# A helical minibinder against the ascorbate-specific EIIA component

The starting design is an 89-residue minibinder that lays two helices against its target, the EIIA component of a bacterial ascorbate-specific phosphotransferase system. All structures and effects on binding described here are computed, not measured.

Target sequence: MKENRLNIKELLPIERIALNVQANDWEDAVRSVGRLMVDTGVVEEEYIEGMIATTKELGPYIVIAPGVAIPHSRPEDGVITTCLAFARLNPPINFGNEANDPVRVLFALGAMDHSEHVEALKEIAEILTDQDQFDKLLKAETVREITEILYRD

Starting design: RRRRRRRRRRRRRRRRRRLRRMLRLLRNLRAIERDLEREIERREEEAHHHHHHSSSENRKILRALKRMLGFIREFMAAVVEAYREAMAQ

Binder helix 1 runs past the target's Tyr61, Ile64, Leu128 and Thr129. On helix 2, Met68, Phe71 and Phe75 cover a largely nonpolar surface that includes the target's Leu58, Ile70 and Leu121, while Glu74 hydrogen-bonds to the target's His114 and His117.

Every swap is in the binder. Each variant is compared with the parent sequence, meaning the best design so far.

## The central contacts of both helices

It seems that p.Asn28Ile, p.Lys60Arg and p.Leu65Phe, placed together in the parent sequence, are unfavorable to predicted binding. Asn28 hydrogen-bonds to the backbone of target Ile64, whereas isoleucine, with no polar group to offer, rests on target Pro66. Arg60 gains a salt bridge to target Glu57, and Phe65 keeps leucine's partners. The branched side chain may suit position 28 poorly, but its effect is not isolated.

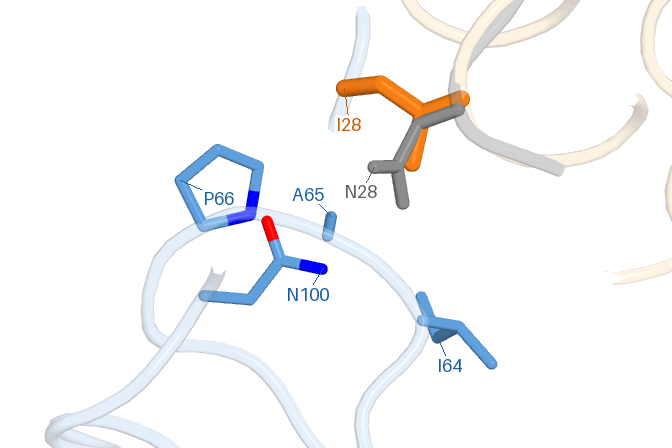
The p.Asn28Ile swap beside target Ile64, Ala65, Pro66 and Asn100, with the old side chain gray, the new one orange and target residues blue. These views use one predicted model apiece and draw its polar contacts as dashes; the description keeps to bonds found in a majority of the models.

The variant with p.Leu25Ala, p.Glu74Ser and p.Glu81Arg behaves in the prediction as a severely compromised binder. In the parent, Leu25 lies against target Leu128, Glu74 engages the histidines, and Glu81 touches target Lys122. The variant cannot be placed reliably, so its contacts are unknown. Shortening two interface side chains and putting a positive charge near a lysine could each contribute.

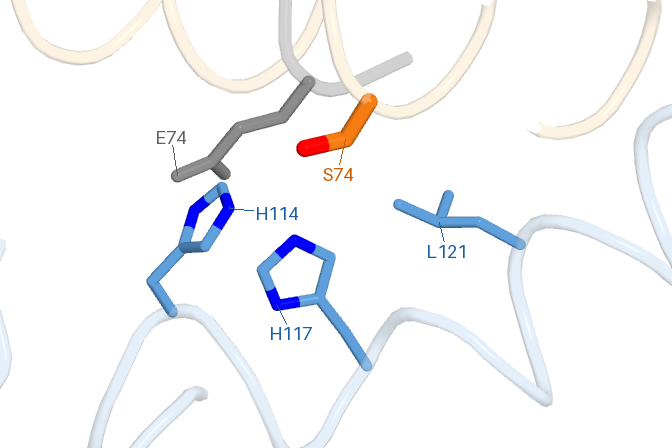
The p.Glu74Ser swap with target His114, His117 and Leu121.

For p.Met68Leu with p.Glu74Tyr, the predicted call is much worse. Leu68 keeps most of methionine's partners but no longer reaches target His72. Tyr74 spreads over target His114, His117, Val118 and Leu121, hydrogen-bonding to backbone atoms in place of the histidine side chains. The broader contact may be a poor exchange for an acid beside the histidines.

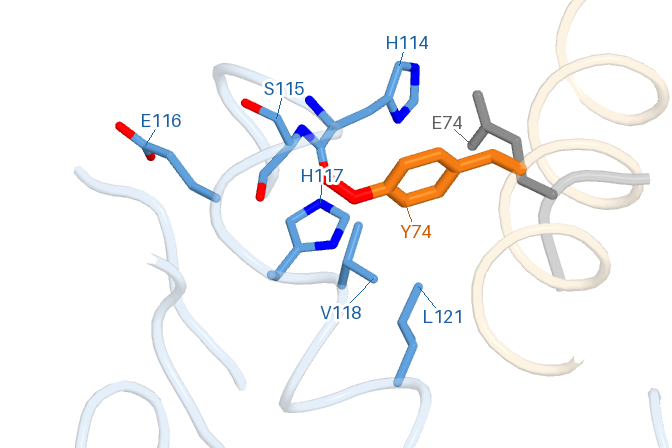
The p.Glu74Tyr swap among target His114, Ser115, Glu116, His117, Val118 and Leu121.

If p.Glu74Asp, p.Phe75Tyr and p.Glu81Lys are made, the binder is expected to bind far worse. No dependable pose emerges. Tyrosine may bring a hydroxyl into the nonpolar patch that Phe75 covers, and Lys81 may repel target Lys122. Asp74 keeps its charge with a shorter reach. None can be blamed individually.

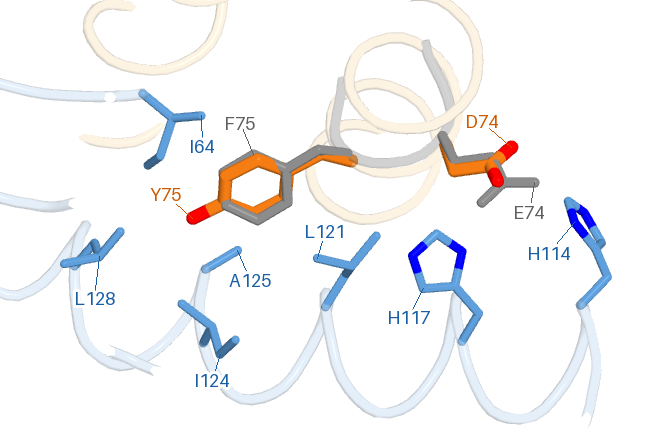
The p.Phe75Tyr and p.Glu74Asp swaps with target Ile64, His114, His117, Leu121, Ile124, Ala125 and Leu128.

Together, p.Arg21Tyr, p.Asn28Val and p.Met68Ile seem unfavorable to modelled binding. Tyr21 retains contact with target Thr129 and Gln131, but Val28 forfeits the backbone hydrogen bond. Ile68 touches only target Leu58, giving up Tyr61, Ile62 and His72, which suggests that methionine's long, flexible chain fits better. The starting design remains the parent.

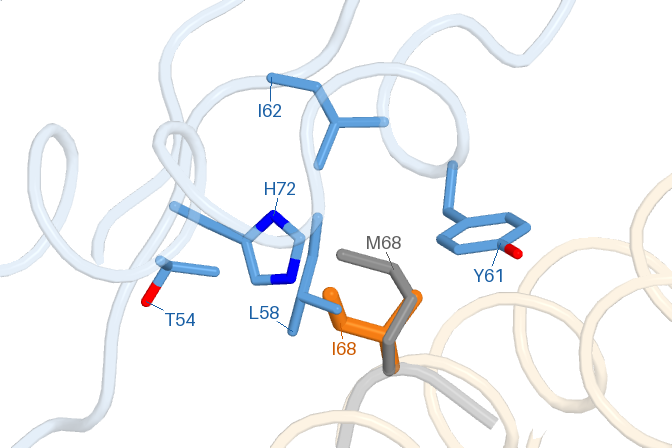
The p.Met68Ile swap near target Thr54, Leu58, Tyr61, Ile62 and His72.

## Helix 1 and the target's loops

Variant p.Arg24Met behaves as an improved binder in the prediction. Arg24 has no stable partner, whereas methionine settles against target Pro66, a plausible match between nonpolar groups. Elsewhere, binder Arg17 pairs with target Asp132, and binder Arg18 and Val79 meet target Asp130 and Thr129 respectively. This lone swap accounts for the gain and is carried forward.

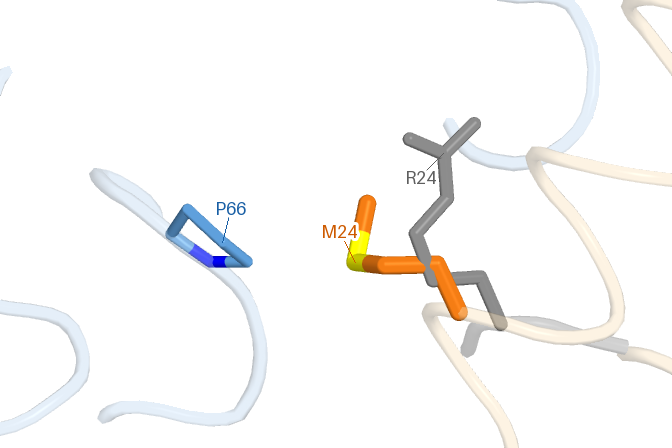
The p.Arg24Met swap beside target Pro66.

For p.Arg21Lys, p.Glu39Ala and p.Ile61Met, the predicted call is no real difference. Lys21 keeps arginine's hydrogen bond to target Gln131 but loses the one to the Leu128 backbone. Position 39 still only grazes target Tyr61, and Met61 gains contact with target Glu57. Salt bridges from helix 1 to target Asp130 and Asp132 disappear, so they may be dispensable. The swaps are not kept.

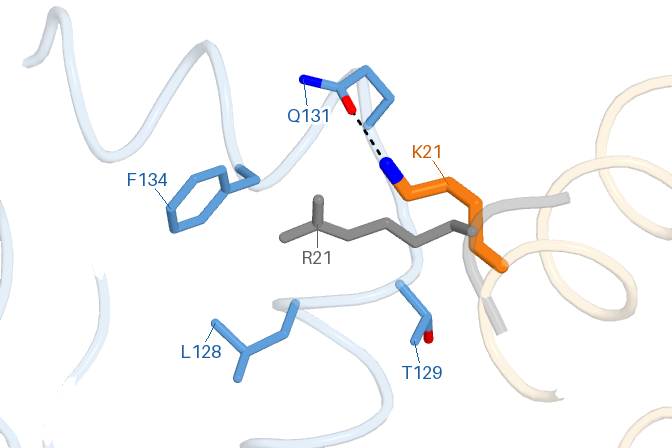
The p.Arg21Lys swap with target Leu128, Thr129, Gln131 and Phe134.

If p.Asn28Thr and p.Leu29Phe are made, predicted binding is much worse. In this parent, Asn28 hydrogen-bonds to both the backbone of target Ile64 and target Asn100; threonine hardly reaches either. Phe29 meets Ile64 as leucine does. Threonine branches close to the backbone, like isoleucine and valine, so shape may matter at position 28, though the bulk of Phe29 could also be responsible.

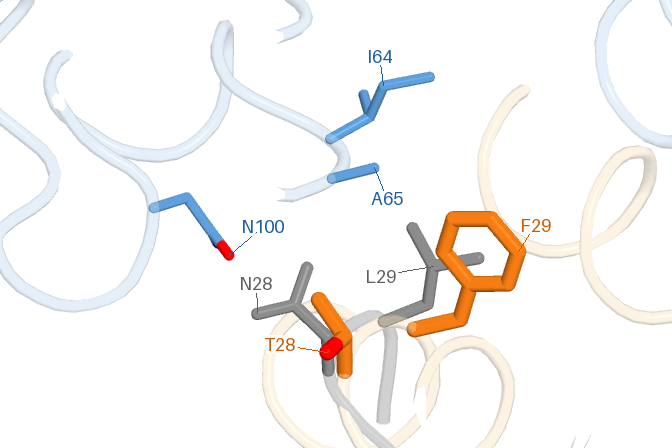
The p.Asn28Thr and p.Leu29Phe swaps near target Ile64, Ala65 and Asn100.

## The nonpolar center and its polar border

It seems that p.Leu36Ile and p.Phe75Met are together inconsequential for predicted binding. Ile36 still rests on target Tyr61. Met75 keeps target Ile124 and Ala125 but gives up Ile64, Ile70, Leu121 and Leu128. The ring's wide reach is apparently not essential, and the parent stands.

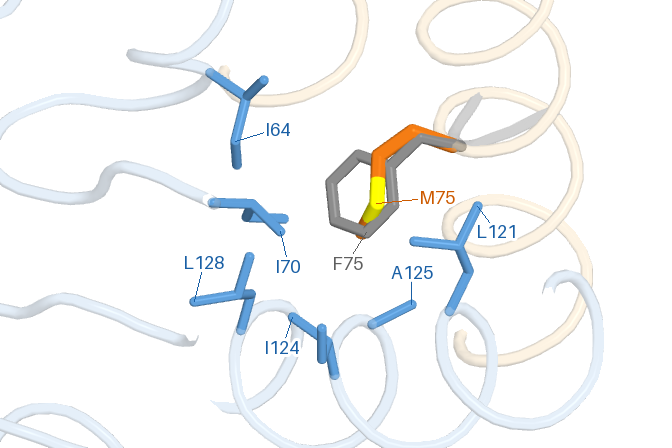
The p.Phe75Met swap with target Ile64, Ile70, Leu121, Ile124, Ala125 and Leu128.

The variant with p.Arg67Asp and p.Phe75Val behaves as an improved binder in the model. Binder Arg67 sits against target Arg74, and aspartate removes this meeting of like charges while making little contact itself. Val75 sheds nearly all of phenylalanine's packing and just brushes target Ile64. Relief of repulsion is a plausible explanation, although the smaller side chain may also help the helix settle. Both swaps enter the parent sequence.

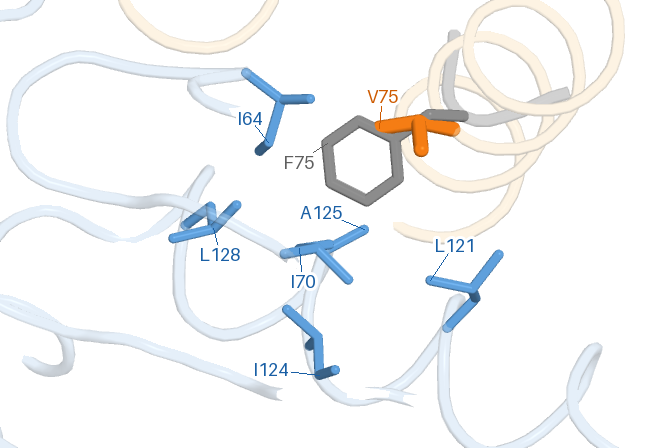
The p.Phe75Val swap with target Ile64, Ile70, Leu121, Ile124, Ala125 and Leu128.

For p.Arg18Asn, p.Glu74Asp and p.Tyr83His, the predicted call is better. Asn18 gives up a salt bridge to target Asp130 and a hydrogen bond to Thr129, but bonds to the Gln131 backbone. Binder Asp74 shifts its hydrogen bond from target His117 to His114, while position 83 stays free of steady contacts. Binder Asp67 now pairs with target Arg74, and binder Arg21 lies against target Leu128 and Phe134.

All three swaps are carried forward, with the credit undivided. Since Asp74 also appears in an earlier variant that fares badly, the effect there probably depends on the accompanying swaps.

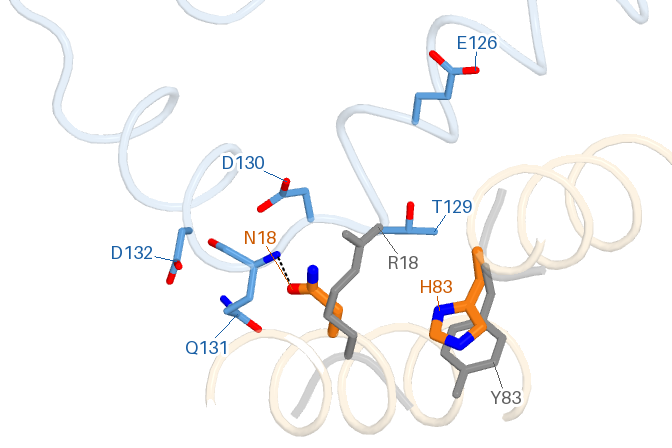
The p.Arg18Asn and p.Tyr83His swaps with target Glu126, Thr129, Asp130, Gln131 and Asp132.

If p.Asn18Arg, p.Asp74Glu and p.Val75Phe are made, the binder is predicted to bind worse. These reversions restore the salt bridge to target Asp130 and the ring's broad packing, where Val75 in this parent touches only target Leu121. However, Glu74 makes no hydrogen bond to target His114, binder Arg21 leaves target Leu128 and Phe134, and binder Phe71 leaves target Ile64. Packing regained at one position may come at its neighbors' expense.

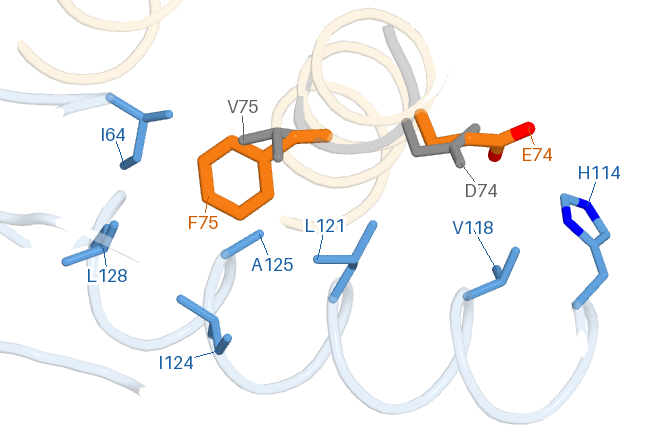
The p.Val75Phe and p.Asp74Glu swaps with target Ile64, His114, Val118, Leu121, Ile124, Ala125 and Leu128.

## The flanks and the connecting loop

In the parent sequence, p.Asn28Ser, p.Ala31Pro and p.Ala47Ile seem jointly inconsequential for predicted binding. Ser28 touches target Ala65 and lacks asparagine's hydrogen bonds, so losing those bonds is unlikely to be the whole explanation for the earlier results at this position. Positions 31 and 47 have no regular partners before or after, although proline generally strains a helix. None is retained.

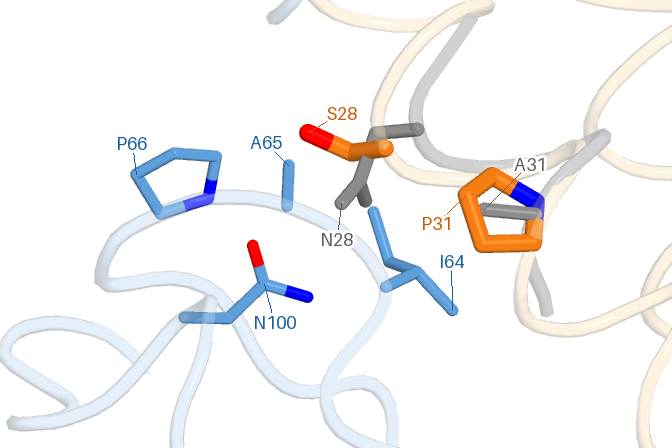
The p.Asn28Ser and p.Ala31Pro swaps near target Ile64, Ala65, Pro66 and Asn100.

The variant with p.Ala64Leu and p.Arg84Ala behaves in the prediction much like the parent sequence. Leu64 adds target Glu57 to alanine's contact with Leu58, and position 84 stays off the interface. Binder Glu81 gains a salt bridge to target Lys122 while binder Asp67 loses its own to target Arg74. These changes may offset each other, and the parent is unchanged.

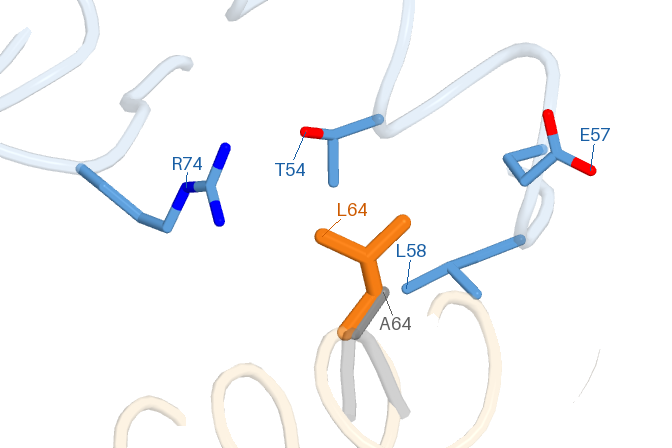
The p.Ala64Leu swap with target Thr54, Glu57, Leu58 and Arg74.

For p.Leu36Phe, the predicted call is worse. Phenylalanine meets target Tyr61 just as leucine does, but binder Met68 loses contact with that tyrosine. Since isoleucine is tolerated here, the larger ring may crowd a site suited to a medium aliphatic side chain.

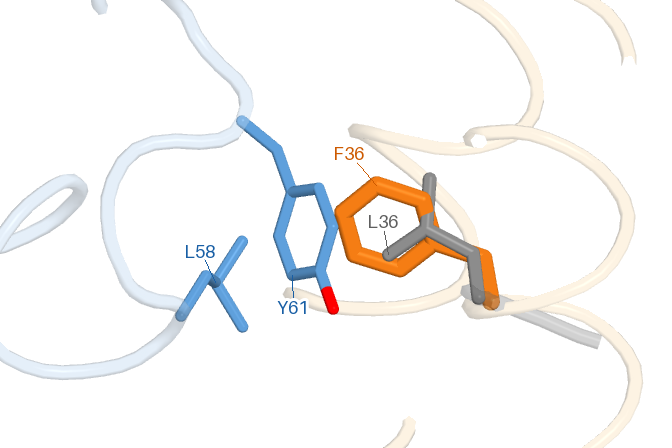
The p.Leu36Phe swap beside target Leu58 and Tyr61.

If p.Asn28Ser and p.Ile61Val are made, the binder is expected to bind about equally well. This time Ser28 keeps the hydrogen bonds to target Asn100 and the Ile64 backbone, and also touches Ala65. Val61, like isoleucine, only skims target Leu58. A small, unbranched polar residue again appears adequate at position 28, but the swaps are not adopted.

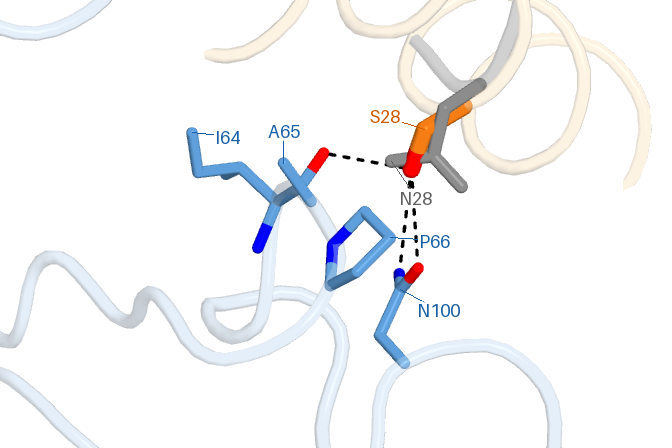
The p.Asn28Ser swap with target Ile64, Ala65, Pro66 and Asn100.

It seems that p.His53Arg is inconsequential for modelled binding. Neither side chain holds a contact with the target from this loop position. Binder Asn18 loses contact with target Asp130, and binder Arg63 its salt bridge to target Glu76, without evident cost. The parent stays.

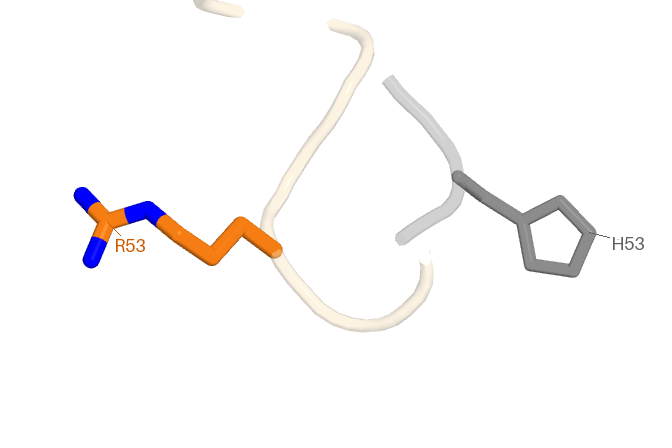
The p.His53Arg swap, with the old binder laid onto the new pose and no target residue close enough to draw.

## What the target wants

The best design carries p.Arg18Asn, p.Arg24Met, p.Arg67Asp, p.Glu74Asp, p.Phe75Val and p.Tyr83His. It is predicted to bind far better than the starting design, with a confidently modelled interface.

Final design: RRRRRRRRRRRRRRRRRNLRRMLMLLRNLRAIERDLEREIERREEEAHHHHHHSSSENRKILRALKDMLGFIRDVMAAVVEAHREAMAQ

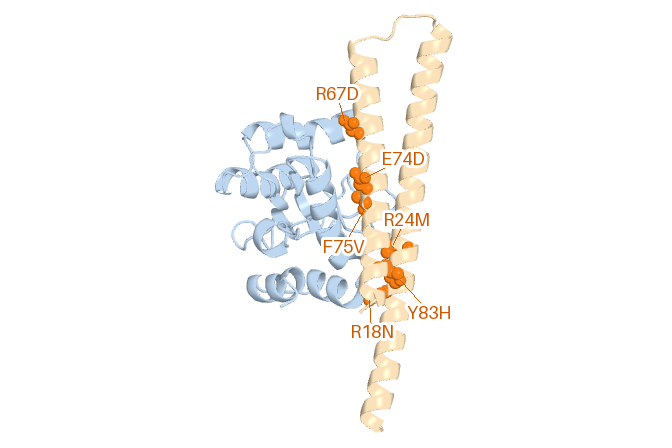
The final complex, with the target pale blue, the binder pale orange and side chains that differ from the start shown as orange spheres.

The predictions favor a nonpolar center in which binder Met68 spans target Leu58, Tyr61, Ile62 and His72, and binder Phe71 covers target Ile64, Ile70 and Leu121. Phe71 is never varied, so its role is inferred from contacts alone. Valine suffices at position 75. Along helix 1, the predictions favor methionine at 24 against target Pro66, asparagine or serine at 28, and leucine or isoleucine at 36, with Leu25, Leu29 and Ile32 completing the packing.

At the border, the favored design places binder Asp67 by target Arg74, binder Asp74 by the target's His114 and His117, and binder Asn18 and Arg21 along target residues 128 to 134.

The clearest swap to avoid is phenylalanine at 36. Weaker evidence, drawn from combined swaps, argues against isoleucine, valine or threonine at 28, a ring at 29, branched replacements for Met68, loss of the acid at 74, tyrosine at 75, and a positive charge at 81. Overall, the predictions favor side chains that match their site in shape and charge over those that simply touch more of the target.